A shallow protein surface poses an awkward chemical problem: a binder has to shield nonpolar patches from water without stranding the polar groups beside them. This site, on a beta-lactamase-related domain-containing protein from Burkholderiaceae, mixes small helical residues with aromatic rings, arginines and a loop proline.

Target sequence: MKKRRISPEEFISKVNAELPRMPGYVHGMCVFLYPDGVDAAYASGYDVHPKSALTRGVVGYAASQVLFYFDVNPQISRVP

Starting minibinder, 74 residues: SSEEELLEFLKEQGHEIFKILYEFLIKNGNEDKLALFEEFMFRFSDSDKSVSEVLEIIEKMYRLLMELKFKKSD

Here is the predicted structure of the unmutated complex.
């Protein structure tokens, strides 16, 4: 199965769209490109809000659903 | 090829284990285990993985699931 390539911006959009469907989602959970305010071509990764282990788990699961179908180019990961 | 078929099968199995782990971790709220789960999700989703690397990640996920299911407190 070939995966479509998507940009970091599109990845963020797709993950945010998936989040409300994830078990454990709490209203207000979201993901965004990091560092905030830089051009997406220079983003080093993404971060989550609110900063909690629960949010990281829910976002991580949502992100895995997107990554099953899409390759993100350039590659990004969650900042620690 | 048969290696590609095996890789697809292993990715499907890993996805099922992720679902089970996720459900346990959300219910139990264990912060350290959620962080470890996130690491496995990220590594497993990396498209640059061999069969051997996928198997290693699946094994670690399975061990985590067994630890959570049977609770190794004490």
């Amino acid at each position: 199965m070939k995966k479509r390539r998507i940009s970091p911006e599109e990845f963020i959009s797709k993950v945010n769209a998936e989040l409300p469907r994830m078990p454990g989602y709490v209203h207000g959970m979201c993901v965004f490109l990091y560092p905030d305010g830089v051009d997406a071509a220079y983003a080093s990764g993404y971060d989550v809000h609110p900063k909690s282990a629960l949010t990281r788990g829910v976002v991580g699961y949502a992100a895995s659903q997107v990554l099953f179908y899409f390759d993100v180019n350039p590659q990004i990961s969650r900042v620690p | 090829s048969s290696e590609e078929e095996l890789l697809e099968f292993l990715k499907e199995q890993g996805h099922e284990i992720f679902k089970i782990l996720y459900e346990f971790l959300i219910k139990n709220g264990n912060e350290d285990k959620l962080a470890l789960f996130e690491e496995f999700m990220f590594r497993f989703s990396d498209s640059d993985k061999s069969v051997s690397e996928v198997l290693e990640i699946i094994e670690k996920m399975y061990r985590l699931l067994m630890e959570l299911k049977f609770k190794k407190s004490d």

All structures and binding outcomes here were computational estimates, and none was measured. Each step applied swaps to the binder that was the running best at the time.

## Step 1: F18M

Phe18 sat in the binder's first helix, with unknown partners because the starting design could not be placed reliably. F18M was predicted to strengthen binding and became the running best. Met18 only grazed target Tyr61, so its flexibility may have mattered more than that contact.

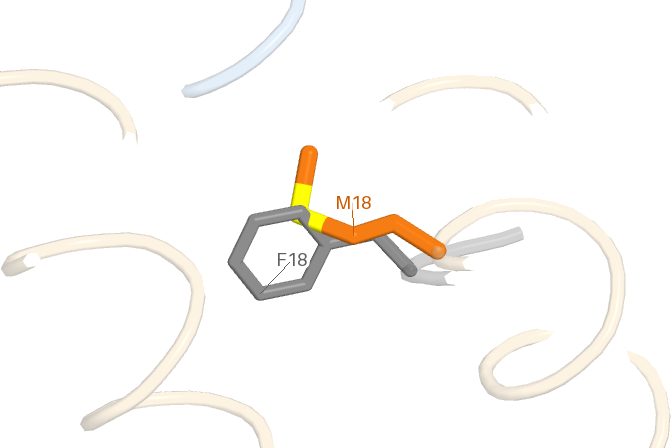
F18M, with the old side chain gray and the new one orange; target residues, blue in other close-ups, are too distant to appear. The close-ups each come from a single predicted structure, whose polar contacts are dashed; the text counts only contacts that most of the models share.

## Step 2: L34M

L34M replaced a second-helix leucine that rested against target Leu54. Predicted binding was essentially unchanged, and the leucine stayed. Met34 lay against target Gly57 instead, apparently an even trade, while binder Phe42 lost target Ser77.

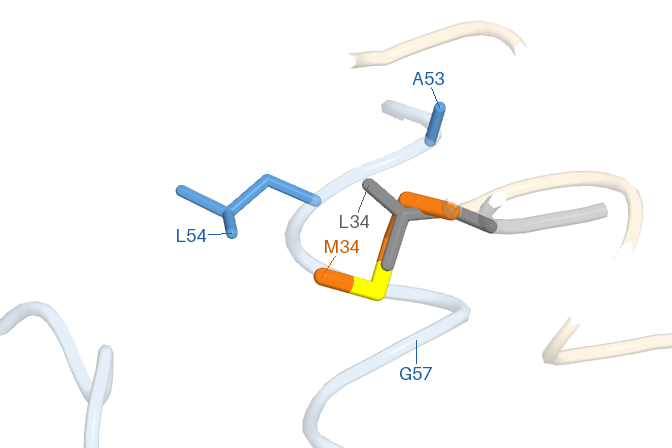
L34M beside target Ala53, Leu54 and Gly57.

## Step 3: I26A+E31Q+F37L+E38V

Binder Ile26, Glu31 and Phe37 touched target Gly24, Ala53 and Tyr61 respectively, and Glu38 formed a salt bridge with target Arg78. Together, the swaps were predicted to weaken binding. No dependable arrangement emerged. Smaller side chains and the missing charge were plausible causes, but could not be separated.

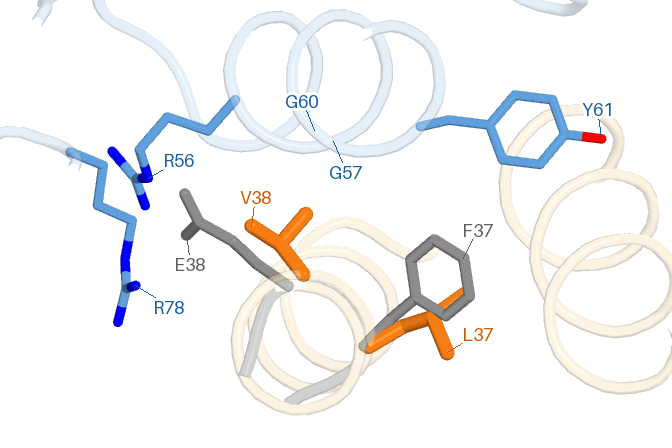
E38V and F37L near target Arg56, Tyr61 and Arg78.

## Step 4: F40L

Phe40, in the binder's second helix, had no lasting contact with the target. F40L was predicted to boost binding and was kept. Leu40 made no lasting contact either, but binder Phe42 moved from target Ser77 to Gly60 and Ala63, suggesting an indirect effect on how the helix sat.

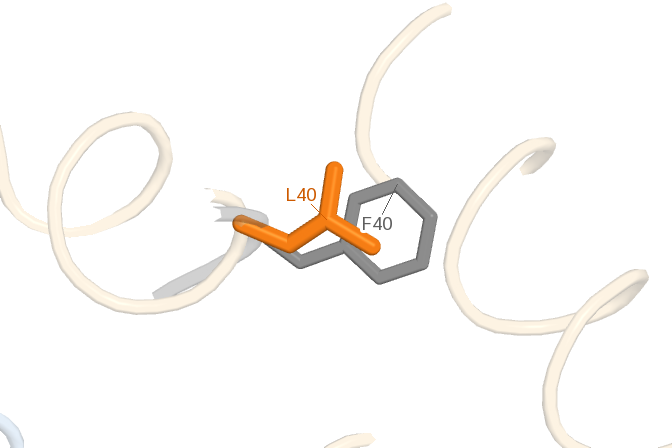
F40L, with no target residue near enough to show.

## Step 5: L68V

L68V shortened a third-helix residue that lacked a steady target partner. The swap was predicted to strengthen binding, so it carried forward. The contacts did not explain why: Val68 gained none, and binder Lys19 lost target Tyr61.

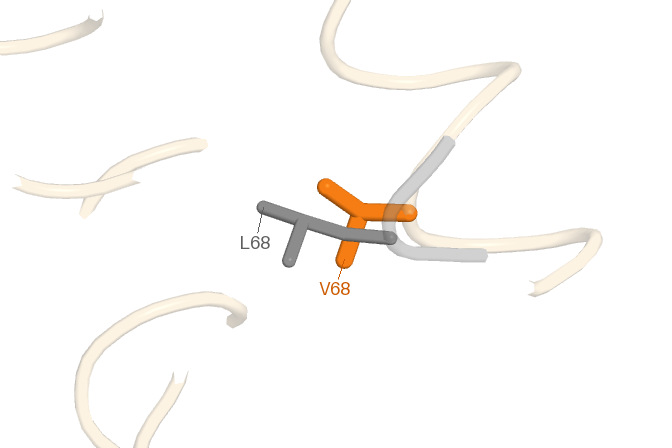
L68V, with no target residue within drawing range.

## Step 6: K11R+E23H+E38D+F42Q

Binder Lys11 and Glu23 brushed target Phe68 and Pro23 respectively. Glu38 paired with target Arg78, and Phe42 covered target Gly60, Ala63 and Leu67. A predicted boost in binding made this combination the running best.

Arg11 lay against target Phe68 and hydrogen-bonded to its backbone, although near the like charge of target Lys3. His23 settled on target Pro23, Asp38 retained the salt bridge, and Gln42 just reached target Arg78. Binder Ser47 also gained a hydrogen bond to target Gln75. The gains may have outweighed the lost phenylalanine packing, though no single swap could be credited.

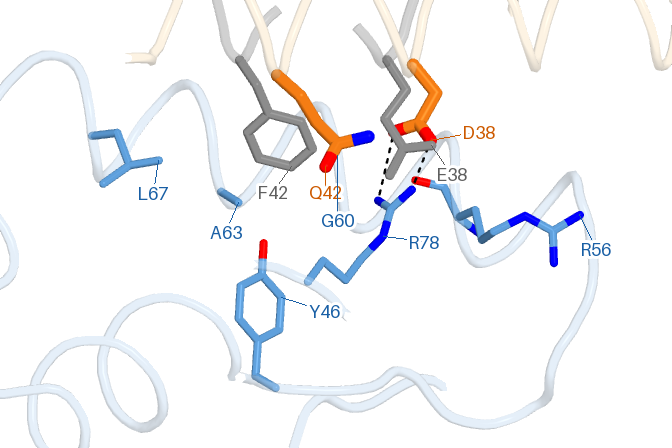
E38D and F42Q with target Gly60, Ala63, Leu67 and Arg78.

## Step 7: R11K

R11K restored lysine where arginine had packed against target Phe68 and bonded to its backbone. Binding was predicted to hold about level, and Arg11 remained. Lys11 only skimmed that phenylalanine, so the arginine's extra contacts were probably not the main source of the previous gain.

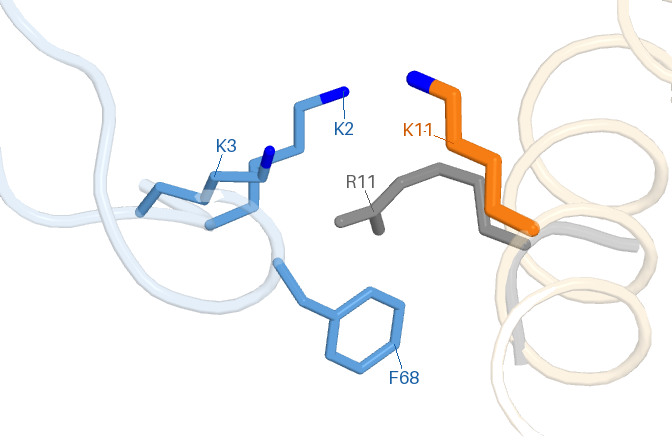
R11K near target Lys2, Lys3 and Phe68.

## Step 8: H15L+K19Y+Y22M+Q42A

Binder His15 contacted target Gln65 and Phe68, Lys19 again met target Tyr61, and Gln42 grazed target Arg78. Binder Tyr22 nestled among target Pro23, Val58 and Tyr61, hydrogen-bonding to the proline's backbone. This set was predicted to diminish binding sharply, and the binder could no longer be placed reliably. Losing the well-connected tyrosine was one likely contributor.

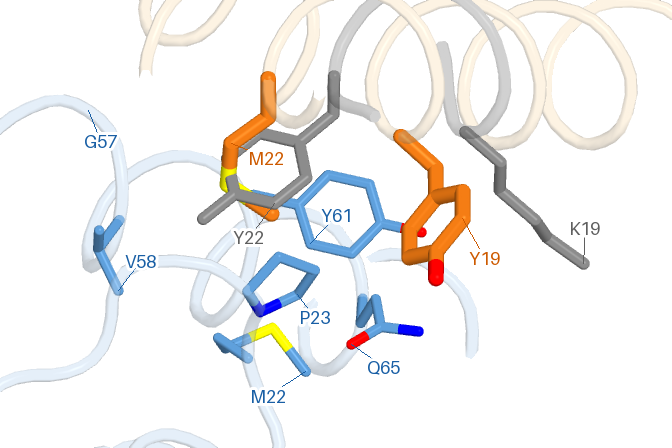
Y22M and K19Y with target Pro23, Val58, Tyr61 and Gln65.

## Step 9: M18T+I26L+E31K+Q42Y

In the running best, Met18 touched target Ser64, Ile26 covered target Pro23 and Gly24, Glu31 met target Ala53, and Gln42 brushed target Arg78. The swaps were predicted to weaken binding greatly. Without a trustworthy model of the complex, the cause stayed open; reduced nonpolar surface and the charge reversal were both candidates.

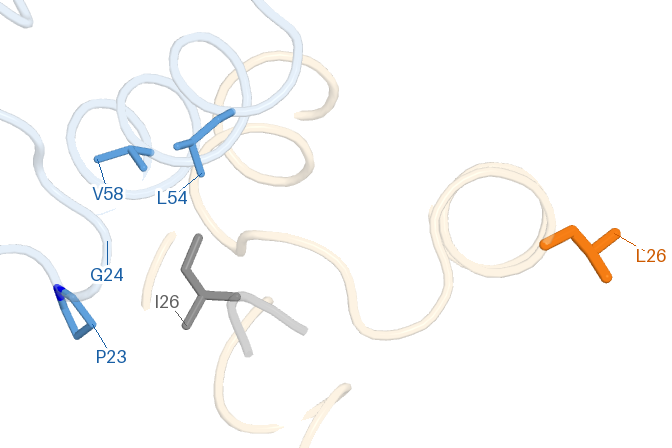
I26L, overlaid on the earlier design's pose, near target Pro23, Gly24, Leu54 and Val58.

## Step 10: E8L+L34F+D38H+M41A

Binder Glu8 and Leu34 touched target Met1 and Ala53 respectively, Asp38 paired with target Arg78, and Met41 lay across target Gly60 and Tyr61. Predicted binding diminished steeply, leaving no credible docking geometry. Removing the salt bridge's acid while cutting methionine back to alanine may have undermined the second helix's hold.

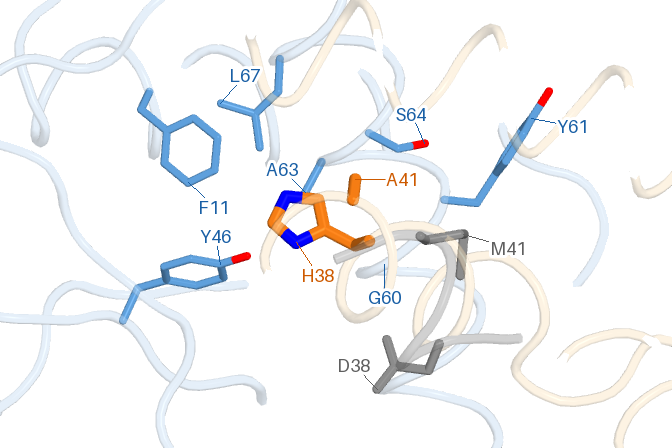
D38H and M41A, overlaid on the earlier design's pose, near target Tyr46, Gly60, Tyr61 and Ser64.

## Step 11: E8I+H15L+M41T+Q42D

These swaps replaced Glu8 on target Met1, His15 on target Gln65 and Phe68, Met41 on target Gly60 and Tyr61, and Gln42 at the edge of target Arg78. They were predicted to weaken binding severely.

Ile8 kept its partner, but Leu15 held only target Phe68, Thr41 scarcely reached target Gly60, and Asp42 had no stable contact. Thinner coverage of the target helix probably contributed.

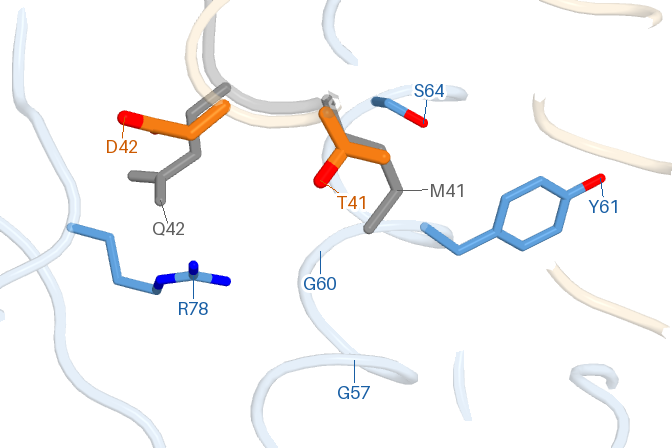
M41T and Q42D with target Gly60, Tyr61, Ser64 and Arg78.

## Step 12: Y22F+M41W

Y22F removed the hydroxyl that bonded to the backbone of target Pro23, while M41W enlarged the residue over target Gly60 and Tyr61. The pair was predicted to diminish binding greatly.

Phe22 kept the ring's packing and added target Gly57, but lost the hydrogen bond. Trp41 touched target Gly60 and Ser64, giving up Tyr61. The missing bond, the bulky indole or both could have been responsible.

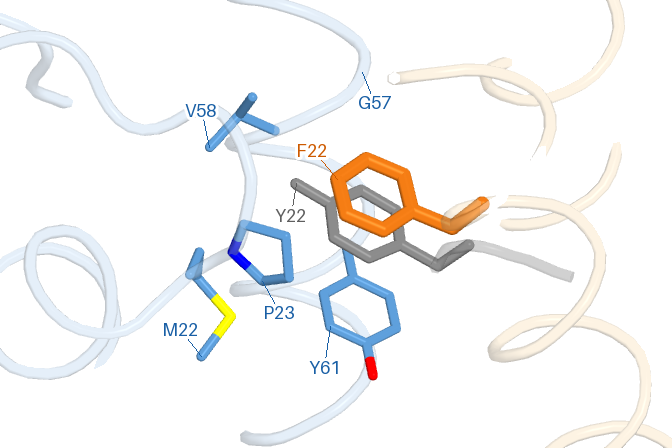
Y22F among target Pro23, Gly57, Val58 and Tyr61.

## Step 13: M41Q

M41Q alone put a polar side chain of similar length over target Gly60 and Tyr61. It was predicted to weaken binding, even though Gln41 kept both contacts and added a hydrogen bond to target Ser64. Stripping water from the amide probably cost more than that bond repaid. Methionine can cover a glycine's exposed backbone without such a penalty.

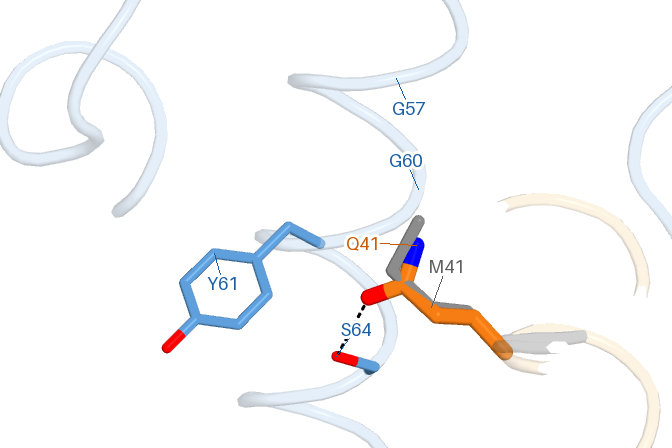
M41Q against target Gly60, Tyr61 and Ser64.

## Step 14: E12Q+Y22H+H23Y+L34I

Binder Glu12 skimmed target Phe68, Tyr22 and His23 both engaged target Pro23, and Leu34 met target Ala53. Binding was predicted to weaken drastically.

His22 preserved the tyrosine's backbone hydrogen bond and packing partners. Tyr23 lost steady contact, however, and Ile34 only brushed target Ala53 and Gly57. Looser packing may have been the problem; keeping the hydrogen bond was not enough here.

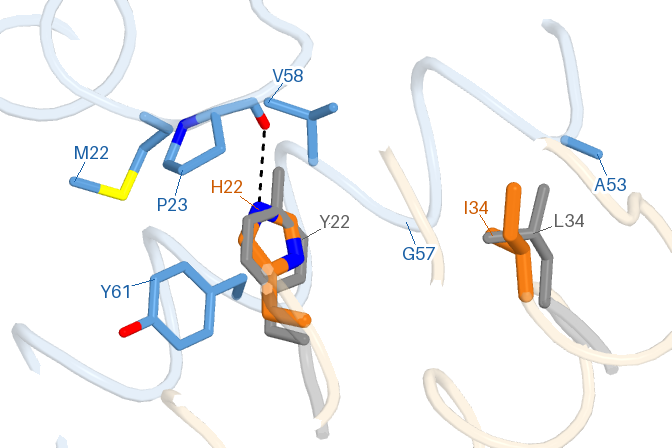
Y22H and L34I with target Pro23, Ala53, Gly57 and Tyr61.

## Step 15: E8D+H15M

The running best still dated from step 6, with Glu8 against target Met1 and His15 against target Gln65 and Phe68. The two swaps were predicted to boost binding, and both were kept.

Asp8 and Met15 retained those partners. Binder Met18 gained target Tyr61, and Ile26 shifted from target Gly24 to Leu54 and Val58. Methionine may have fitted the Phe68 ring better, although its effect was not separated from that of Asp8.

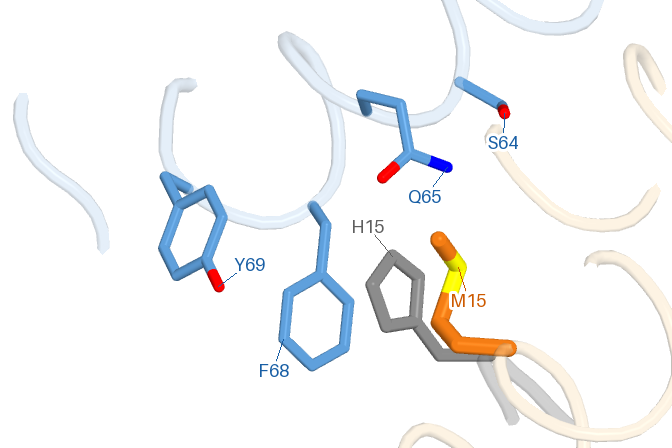
H15M beside target Ser64, Gln65, Phe68 and Tyr69.

## Step 16: M15Q+Y22D+E31A+S45M

Binder Met15 lay on target Gln65 and Phe68, and Tyr22 on target Pro23, Val58 and Tyr61. Binder Glu31 and Ser45 touched target Ala53 and Leu67 respectively. The combination was predicted to diminish binding heavily, with no reliable placement. Putting a short acid and an amide against largely nonpolar patches was a plausible cause.

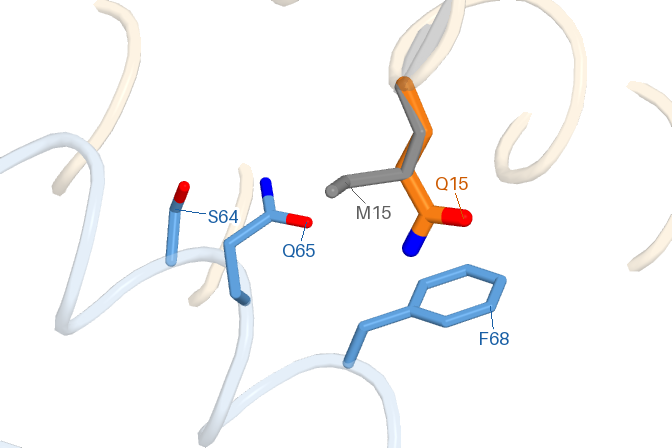
M15Q, overlaid on the earlier design's pose, near target Ser64, Gln65 and Phe68.

## Step 17: E31D+L36T+F37L+S45T

In the binder's second helix, Glu31 touched target Ala53 and Ser45 touched target Leu67, while Leu36 and Phe37 had no steady target partners at this point. The swaps were predicted to strengthen binding and were adopted.

Asp31 kept its contact, Thr36 and Leu37 stayed unengaged, and Thr45 spanned target Ser64 and Leu67. Binder Met15 also reached target Ser64, and Leu34 gained target Leu54. Threonine's extra methyl may have improved the fit, but any of the four swaps could have contributed.

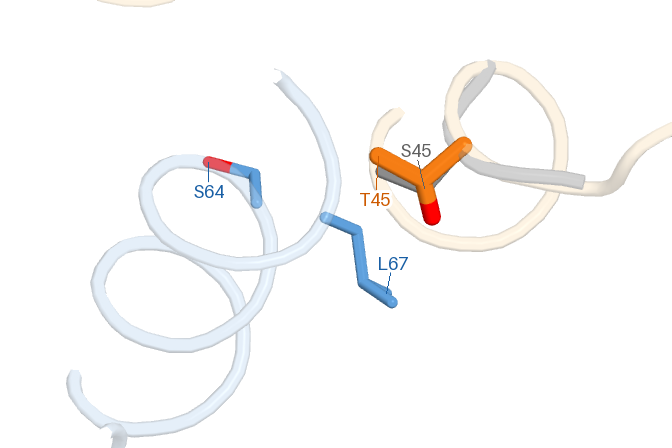
S45T next to target Ser64 and Leu67.

## The resulting design

Step 17 gave the overall best, with a confidently modelled interface and far stronger predicted binding than the start.

Final sequence: SSEEELLDFLREQGMEIMKILYHFLIKNGNDDKLATLDELMQRFTDSDKSVSEVLEIIEKMYRLLMEVKFKKSD

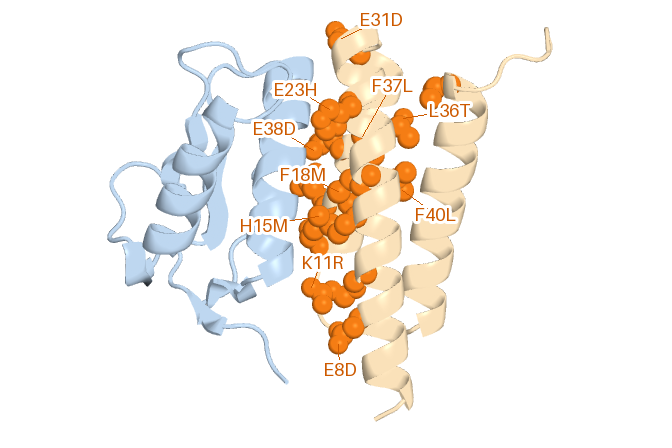
The whole final complex, with the target pale blue, the binder pale orange and side chains that differ from the start as orange spheres.

The predictions favored flexible nonpolar side chains along the target helix: binder Met15 on target Ser64, Gln65 and Phe68, Met18 on target Tyr61 and Ser64, and Met41 on target Gly60 and Tyr61. Single swaps supported methionine over phenylalanine at 18 and over glutamine at 41. Binder Leu34 and the compact Thr45 extended that coverage.

At the target's Pro23 loop, the favored design offered His23, the branched Ile26 and Tyr22, which supplied both a ring and a backbone hydrogen bond. Every running best also had an acid at binder position 31 and another at 38, the partner for target Arg78. Smaller nonpolar residues at binder positions 40 and 68 helped without steady target contact.

The predictions argued against a polar residue at binder position 41, even one that added a hydrogen bond. Replacing Tyr22, removing the acid at 38, and making residue 41 much smaller or bulkier also looked worth avoiding, though those changes were only tested alongside other swaps.